# Side chains at the interface between a nanobody and a DUF1048 protein

The starting design was a nanobody (VHH) modelled against the helices and adjoining loops of a DUF1048 domain-containing protein from Paenibacillus. All structures and binding effects described here were predicted by computer, and none was measured in a laboratory.

Target sequence: MSINDIIVGKKKWRAHVSRVKALPQDYQIVYKEIQKYLFKVGTVELTDWTGLLSGIIDLFEEGAVLGKGVFEVTGSDVAAFCDDLIKDSNT

Starting design: QVQLVESGGGLVQAGGSLRLSCAASGSTDGILLTGWYRQAPGKQRELVAVILRGGSTAYADSVEGRSTISSDNAKNTVYLQLSSLKPEDTAVYYCNAFAFNFDGDDTVEEYWGQGTQVTVSS

The predicted pose of the binder on its target:
């Protein structure tokens, strides 16, 4: 991991904040819970988290454009949703 | 809310060593990473070293091999040990924390210390 990776990671985090704030409120609430969950299970580096969170925001933006509720995107078990994403990223 | 207080700066001869400290207080549980930036007169602020919550570290090429960043979580303090100091290391050194904001509208916040002067004489 390099200094440049950290600079890029911080920029991605700031961009994520802006993107999340543009989502419907139900998506914003669940996104914050996802961040708390990922923080608690914290087995990955900062740069891995920004990549994973980018993917989640992509899914949430698509769901919101289609008029879906947030649980139609994640399912009712949001922790399982996160666990599946973490498992897929560890290939 | 996170408050950062730097200490340990001063005047040191070339070849010498110095330990900078960054004490964090407030809502420190959300800190993702703590870093040291420096700014020499007439230059842009540059990131020097960083330590992540998980313990991973990264260093700028200019200080790699001459610096060690570490943390004491019991004291909420991050240290930057600088050795083999050169006049080129003369700068104001700033502590920086990047943290979750679990309660605010923004999900991350960035915090800065006041800076501590390091002056390396030849």
């Amino acid at each position: 991991m390099s200094i440049n990776d950290i600079i890029v990671g911080k920029k991605k985090w700031r961009a994520h904040v802006s993107r999340v704030k543009a989502l419907p409120q139900d998506y914003q609430i669940v996104y914050k819970e996802i961040q708390k969950y990922l923080f608690k299970v914290g087995t990955v580096e900062l740069t891995d988290w920004t990549g994973l969170l980018s993917g989640i925001i992509d899914l949430f933006e698509e769901g919101a454009v289609l008029g879906k509720g947030v649980f139609e995107v994640t399912g009712s078990d949001v922790a399982a949703f996160c666990d599946d994403l973490i498992k897929d990223s560890n290939t | 809310q996170v408050q950062l207080v730097e200490s340990g700066g001063g005047l040191v001869q070339a070849g010498g060593s110095l330990r900078l400290s960054c004490a964090a207080s407030g809502s420190t549980d959300g800190i993702l990473l703590t870093g040291w930036y420096r700014q020499a007169p007439g230059k842009q602020r540059e990131l020097v070293a960083v330590i992540l919550r998980g313990g991973s570290t990264a260093y700028a090429d200019s200080v790699e091999g001459r610096s060690t960043i570490s943390s004491d979580n019991a004291k909420n303090t991050v240290y930057l040990q600088l050795s083999s100091l050169k006049p080129e290391d003369t700068a104001v050194y700033y502590c920086n924390a990047f943290a979750f904001n679990f309660d605010g509208d923004d999900t991350v916040e960035e915090y800065w210390g006041q800076g501590t002067q390091v002056t390396v004489s030849s």

Residues are numbered sequentially along each chain, not by an antibody scheme. The binder's CDR3 loop gathered F98, F100 and V108 around the target's W13, while F100 and F102 lay against the target's F39. From CDR1, L32 reached both of these rings and L33 rested on the target's K10. That lysine also formed hydrogen bonds with the binder's Y37 and N96 and a salt bridge with its E110. CDR2 and the neighbouring framework covered the target's N-terminal end, from M1 to I6.

## Around the target's aromatic rings

Trial 1 made the replacement L32I in CDR1, and predicted affinity stayed about level. Leucine had lain against the target's W13 and F39, whereas isoleucine, which branches closer to the backbone, only grazed F39 and L46. The looser fit carried no evident cost here. The starting design remained the parent, meaning the best design so far, on which the next trial was built.

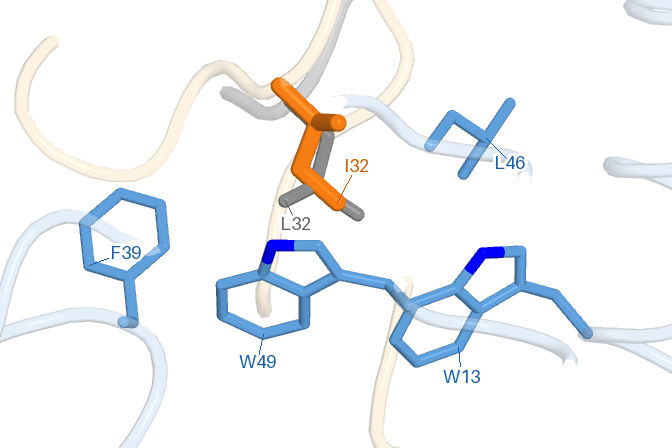
L32I near the target's W13, F39, L46 and W49, with the old side chain gray, the new one orange and target residues blue. Throughout, dashed lines are the polar contacts of just the one model drawn; the text goes by what most predictions agree on, which may be fewer bonds.

In trial 2, F100I in CDR3 left the modelled interaction essentially unchanged, and it was not kept. Isoleucine still met the target's W13 and F39 but no longer reached Q35 or W49. This suggests that nonpolar contact with the two rings mattered more than having an aromatic side chain at this position.

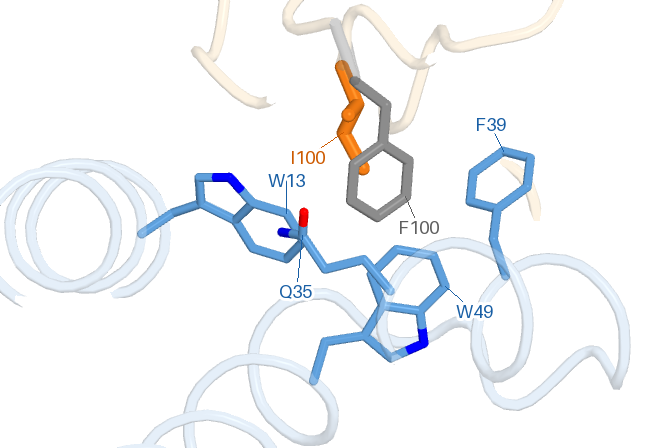
F100I with the target's W13, Q35, F39 and W49.

Trial 3, F102P in CDR3, was expected neither to help nor to hurt. Proline stayed against the target's K36 but gave up F39. Elsewhere, binder R53 met target V44 and binder T107 formed a hydrogen bond with target Q35, which may have offset the loss. The parent kept its phenylalanine.

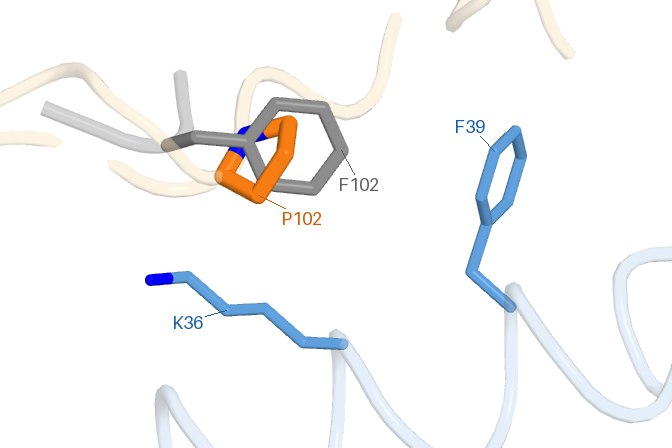
F102P beside the target's K36 and F39.

## The N-terminal end and the helix that follows

Trial 4 introduced A58S in CDR2, with little effect on predicted affinity. Alanine had touched the target's S2, while serine met I3 and formed a hydrogen bond with the backbone of M1. A backbone hydrogen bond also appeared between binder D105 and target K32. A small, neutral polar group seemed acceptable here, but it was not carried forward.

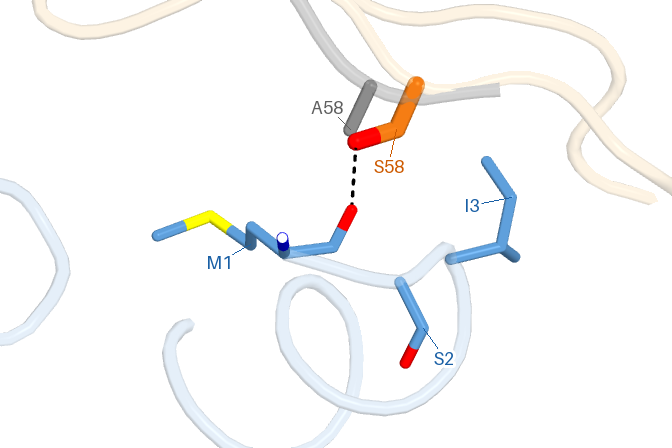
A58S beside the target's M1, S2 and I3.

With V108I in trial 5, predicted affinity rose. One extra carbon shifted this CDR3 residue from the target's W13 to R14 and V17, plausibly covering more of the helix surface. Binder G104 lost its backbone hydrogen bond to target K32, but L32 reached target E45, and CDR2 gained hydrogen bonds from R53 to the backbone of target F39 and from the G54 backbone to target E45. This design became the parent.

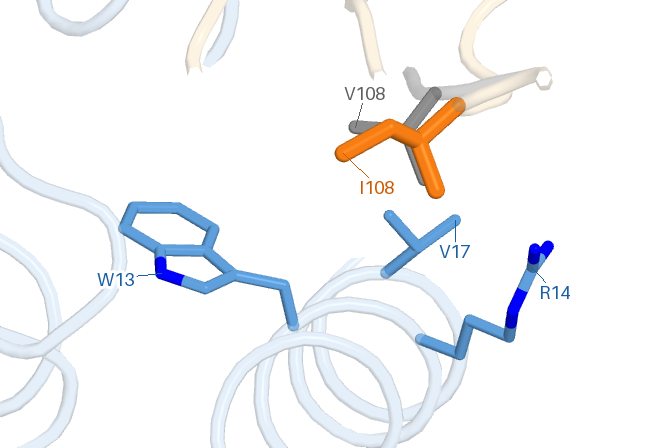
V108I with the target's W13, R14 and V17.

Trial 6 changed the same position again, I108L, and the modelled interaction got stronger. Leucine retained the target's R14 and V17 and recovered W13. Since leucine and isoleucine have the same atoms, shape is the likely explanation: a branch farther from the backbone could span the whole patch. Binder D106 also gained a salt bridge with target K36 and R53 met target V44, although L32 left target E45. Leucine was carried forward.

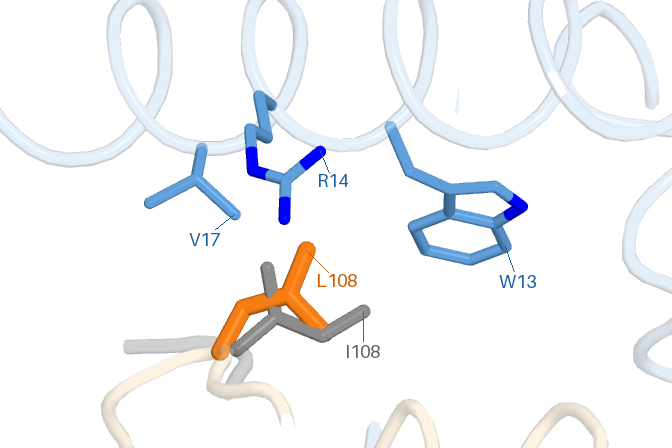
I108L with the target's W13, R14 and V17.

## The CDR2 edge

Trial 7 tested S56R, and predicted affinity hardly moved. Arginine preserved serine's contact with the target's M1 and added a salt bridge to E45 and a hydrogen bond to T47. However, binder G54 lost its backbone bond to that same glutamate. This exchange, along with the cost of taking charged groups out of water, may explain why the new bonds brought no net gain. The parent stood.

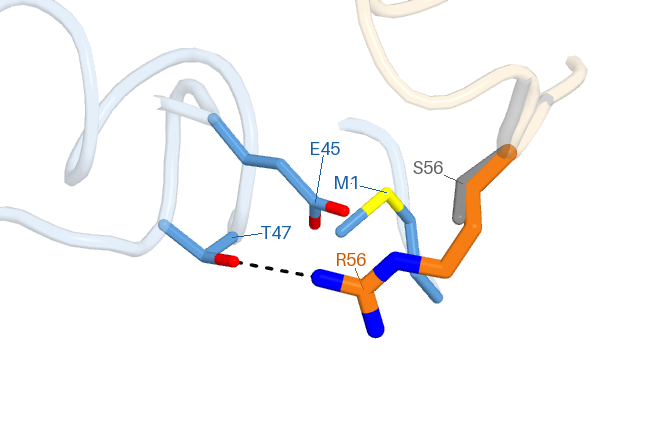
S56R among the target's M1, E45 and T47.

In trial 8, A58D made predicted affinity fall sharply, and it was discarded. In this parent, alanine touched the target's M1. Aspartate instead lay against S2 and I3 and formed a hydrogen bond with the I3 backbone. Farther away, binder L32, L33 and L52 parted from target W13, K10 and L46, respectively. Because serine had been tolerated in the starting design, aspartate's charge or extra bulk probably suited this spot poorly and shifted the binder.

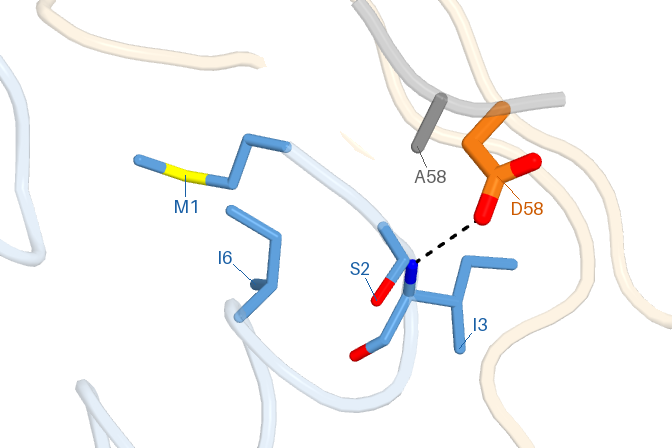
A58D beside the target's M1, S2, I3 and I6.

## CDR1 and CDR3 at the centre of the interface

Trial 9 placed L33H in CDR1, and the modelled interaction got much weaker. Leucine had bridged the target's K10 and L46, whereas histidine met I6. Binder L32 came off target W13, L52 left target L46, and R53 lost its hydrogen bond to the backbone of target F39. A rigid, polar ring may have been hard to fit without displacing its neighbours. The parent was retained.

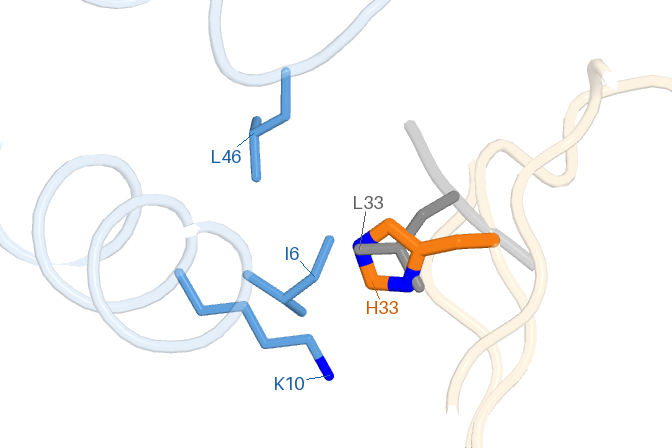
L33H with the target's I6, K10 and L46.

Trial 10 repeated L32I on the current parent, and predicted affinity fell. Isoleucine held the target's F39 and reached V44 but lost W13. Binder R53 and G54 also lost their hydrogen bonds to target F39 and E45. The starting design had lacked those bonds, which may be why the same replacement was harmless in trial 1. A result on one parent need not transfer to another. Leucine stayed.

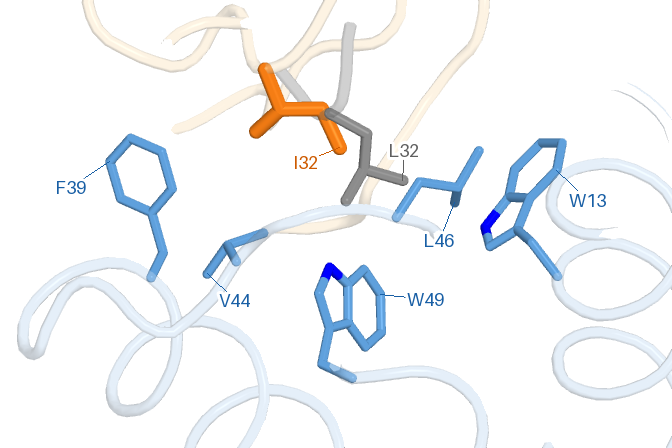
L32I among the target's W13, F39, V44, L46 and W49.

F98W, in trial 11, was expected to hurt binding greatly. This CDR3 phenylalanine had nestled among the target's K10, W13, R14 and L46, and tryptophan kept only K10 and W13. Binder L32 and L52 again separated from target W13 and L46. The larger ring thus reached less of the target, suggesting a space that phenylalanine already filled. The replacement was dropped.

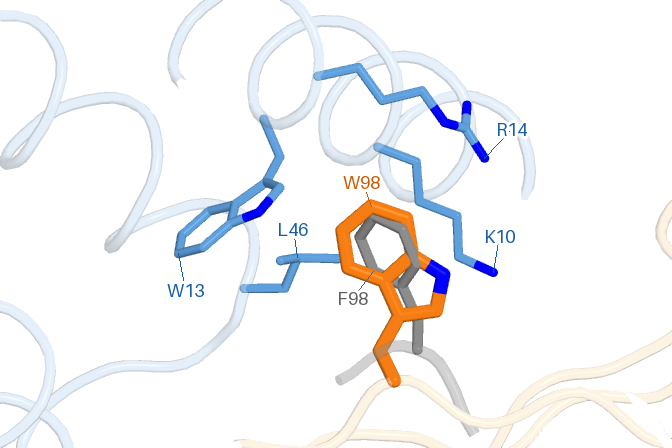
F98W with the target's K10, W13, R14 and L46.

Trial 12 tried L108Y, and predicted affinity fell steeply. Tyrosine stayed on the target's W13 but traded R14 and V17 for Q35 and W49, while binder R53 lost its hold on target V44 and the F39 backbone. Taken with valine, isoleucine and leucine, this suggests that added size helped only while the side chain could still lie along the helix. The parent kept L108.

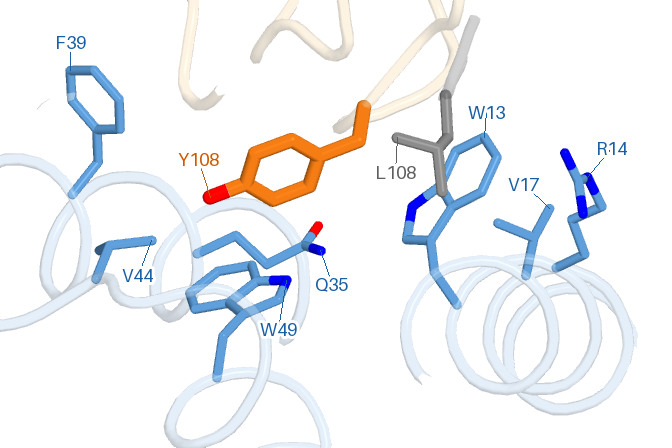
L108Y among the target's W13, R14, V17, Q35 and W49.

In trial 13, F100S made the modelled interaction weaker and was set aside. In this parent, phenylalanine covered the target's W13, V17, Q35 and F39, and serine offered only a hydrogen bond to Q35. Binder L108 also slipped off target V17, and the salt bridge between binder D106 and target K36 disappeared. Given the earlier tolerance of isoleucine, the likely problem was the loss of nonpolar bulk.

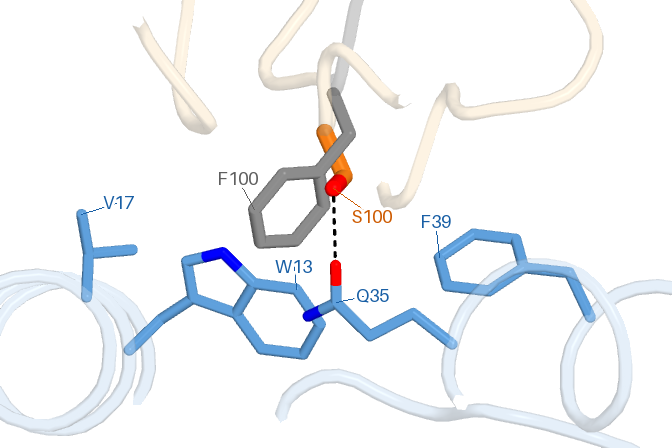
F100S with the target's W13, V17, Q35 and F39.

Trial 14 brought L33S to CDR1, and predicted affinity rose. Serine only brushed the target's K10 and L46, where leucine had rested, so its own contacts do not explain the gain. The additions came in CDR2, where L52 reached target T47, A58 met target S2, and the R53 backbone formed a hydrogen bond with target E45. A small residue may have let that loop settle, consistent with histidine's poor showing. This design became the parent.

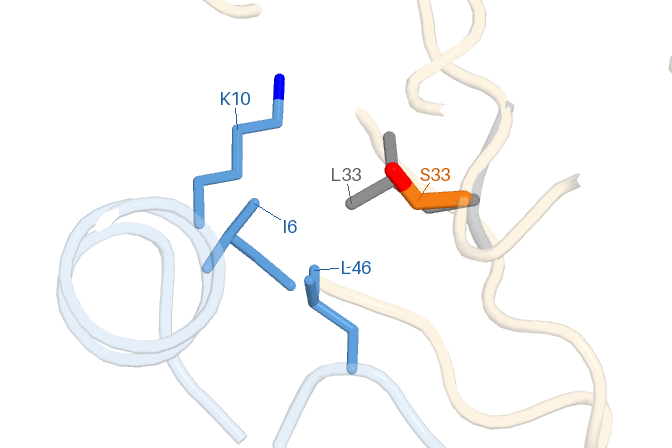
L33S with the target's I6, K10 and L46.

With L32N in trial 15, the modelled interaction got far weaker. Leucine had spanned the target's W13, F39 and L46. Asparagine abandoned both rings for the target's loop, lying against E45 and L46 and forming hydrogen bonds with the backbone of V44 and L46. Binder R53 and G54 lost their backbone bonds to target E45. The amide's new bonds apparently could not repay these losses, and leucine was retained.

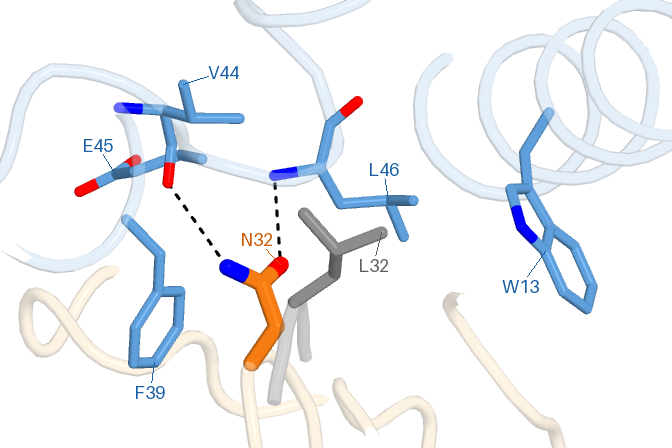
L32N among the target's W13, F39, V44, E45 and L46.

## CDR2 at the rim

Trial 16, Y59S in CDR2, left predicted affinity about where it was. Both tyrosine and serine made only glancing contact with the target's I3, so the ring probably contributed little to the interface. The replacement was not adopted.

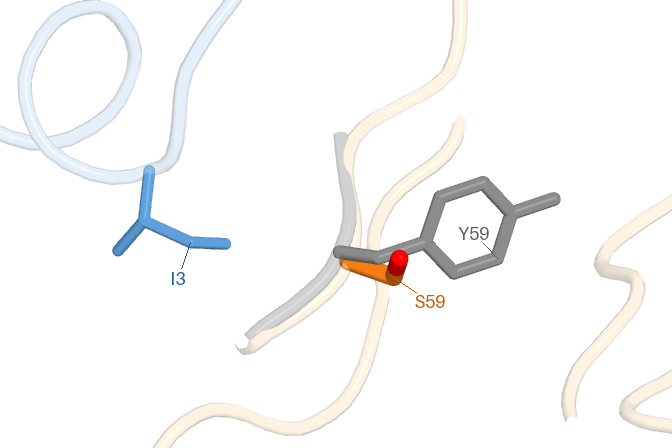
Y59S near the target's I3.

Trial 17 made G54M in CDR2, which was expected to make little difference. Methionine preserved the backbone hydrogen bond to the target's E45 and added side-chain contact with G42 and E45. A nonpolar chain may have had little to gain beside a glycine and a charged residue. The parent kept its glycine.

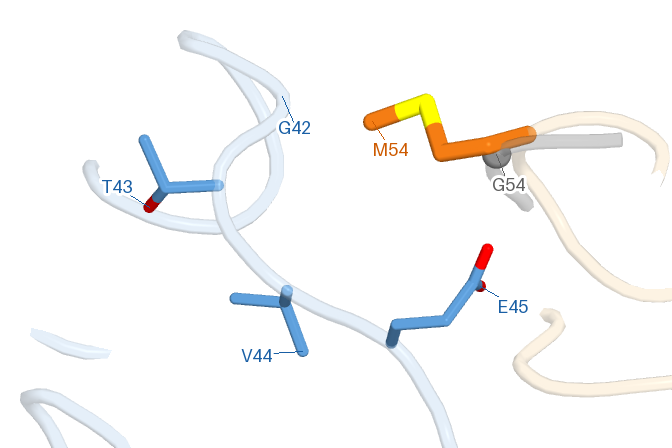
G54M beside the target's G42, T43, V44 and E45.

## The interface as a whole

The best design was the one from trial 14. It carried L33S and V108L, the latter reached by way of isoleucine. Its modelled interaction was far stronger than that of the starting design, and its interface was predicted with confidence.

Final design: QVQLVESGGGLVQAGGSLRLSCAASGSTDGILSTGWYRQAPGKQRELVAVILRGGSTAYADSVEGRSTISSDNAKNTVYLQLSSLKPEDTAVYYCNAFAFNFDGDDTLEEYWGQGTQVTVSS

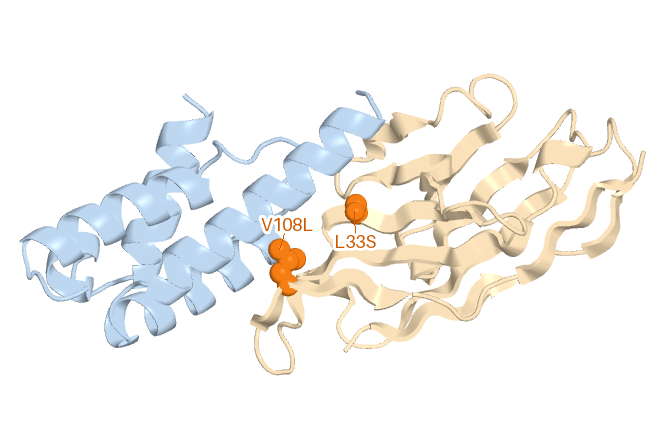
The final complex, with the target pale blue, the binder pale orange and the side chains changed by L33S and V108L as orange spheres.

The predictions favored a well-fitted nonpolar surface over the target's W13, V17, F39 and L46. On the binder, that meant leucine at 32 and 108, phenylalanine at 98, and a sizeable hydrophobic side chain at 100. Position 33 did best with the small serine.

Polar contacts surrounded this centre. Binder Y37, N96 and E110 engaged target K10, E110 also paired with target R14, and D106 paired with target K36, although none of these binder residues was varied. The better models also held CDR2 close, with L52 on target L46, R53 bonded to the backbone of target F39, and the R53 and G54 backbones bonded to target E45. Binder positions 54, 56, 59 and 102 each tolerated the replacement tried, without benefit.

The predictions argued against larger rings at binder positions 98 and 108, histidine at 33, aspartate at 58, and polar side chains at 32 and 100. Above all, they favored side chains that fitted the target's nonpolar patch without dislodging their neighbours, and an extra hydrogen bond did not make up for losing that fit.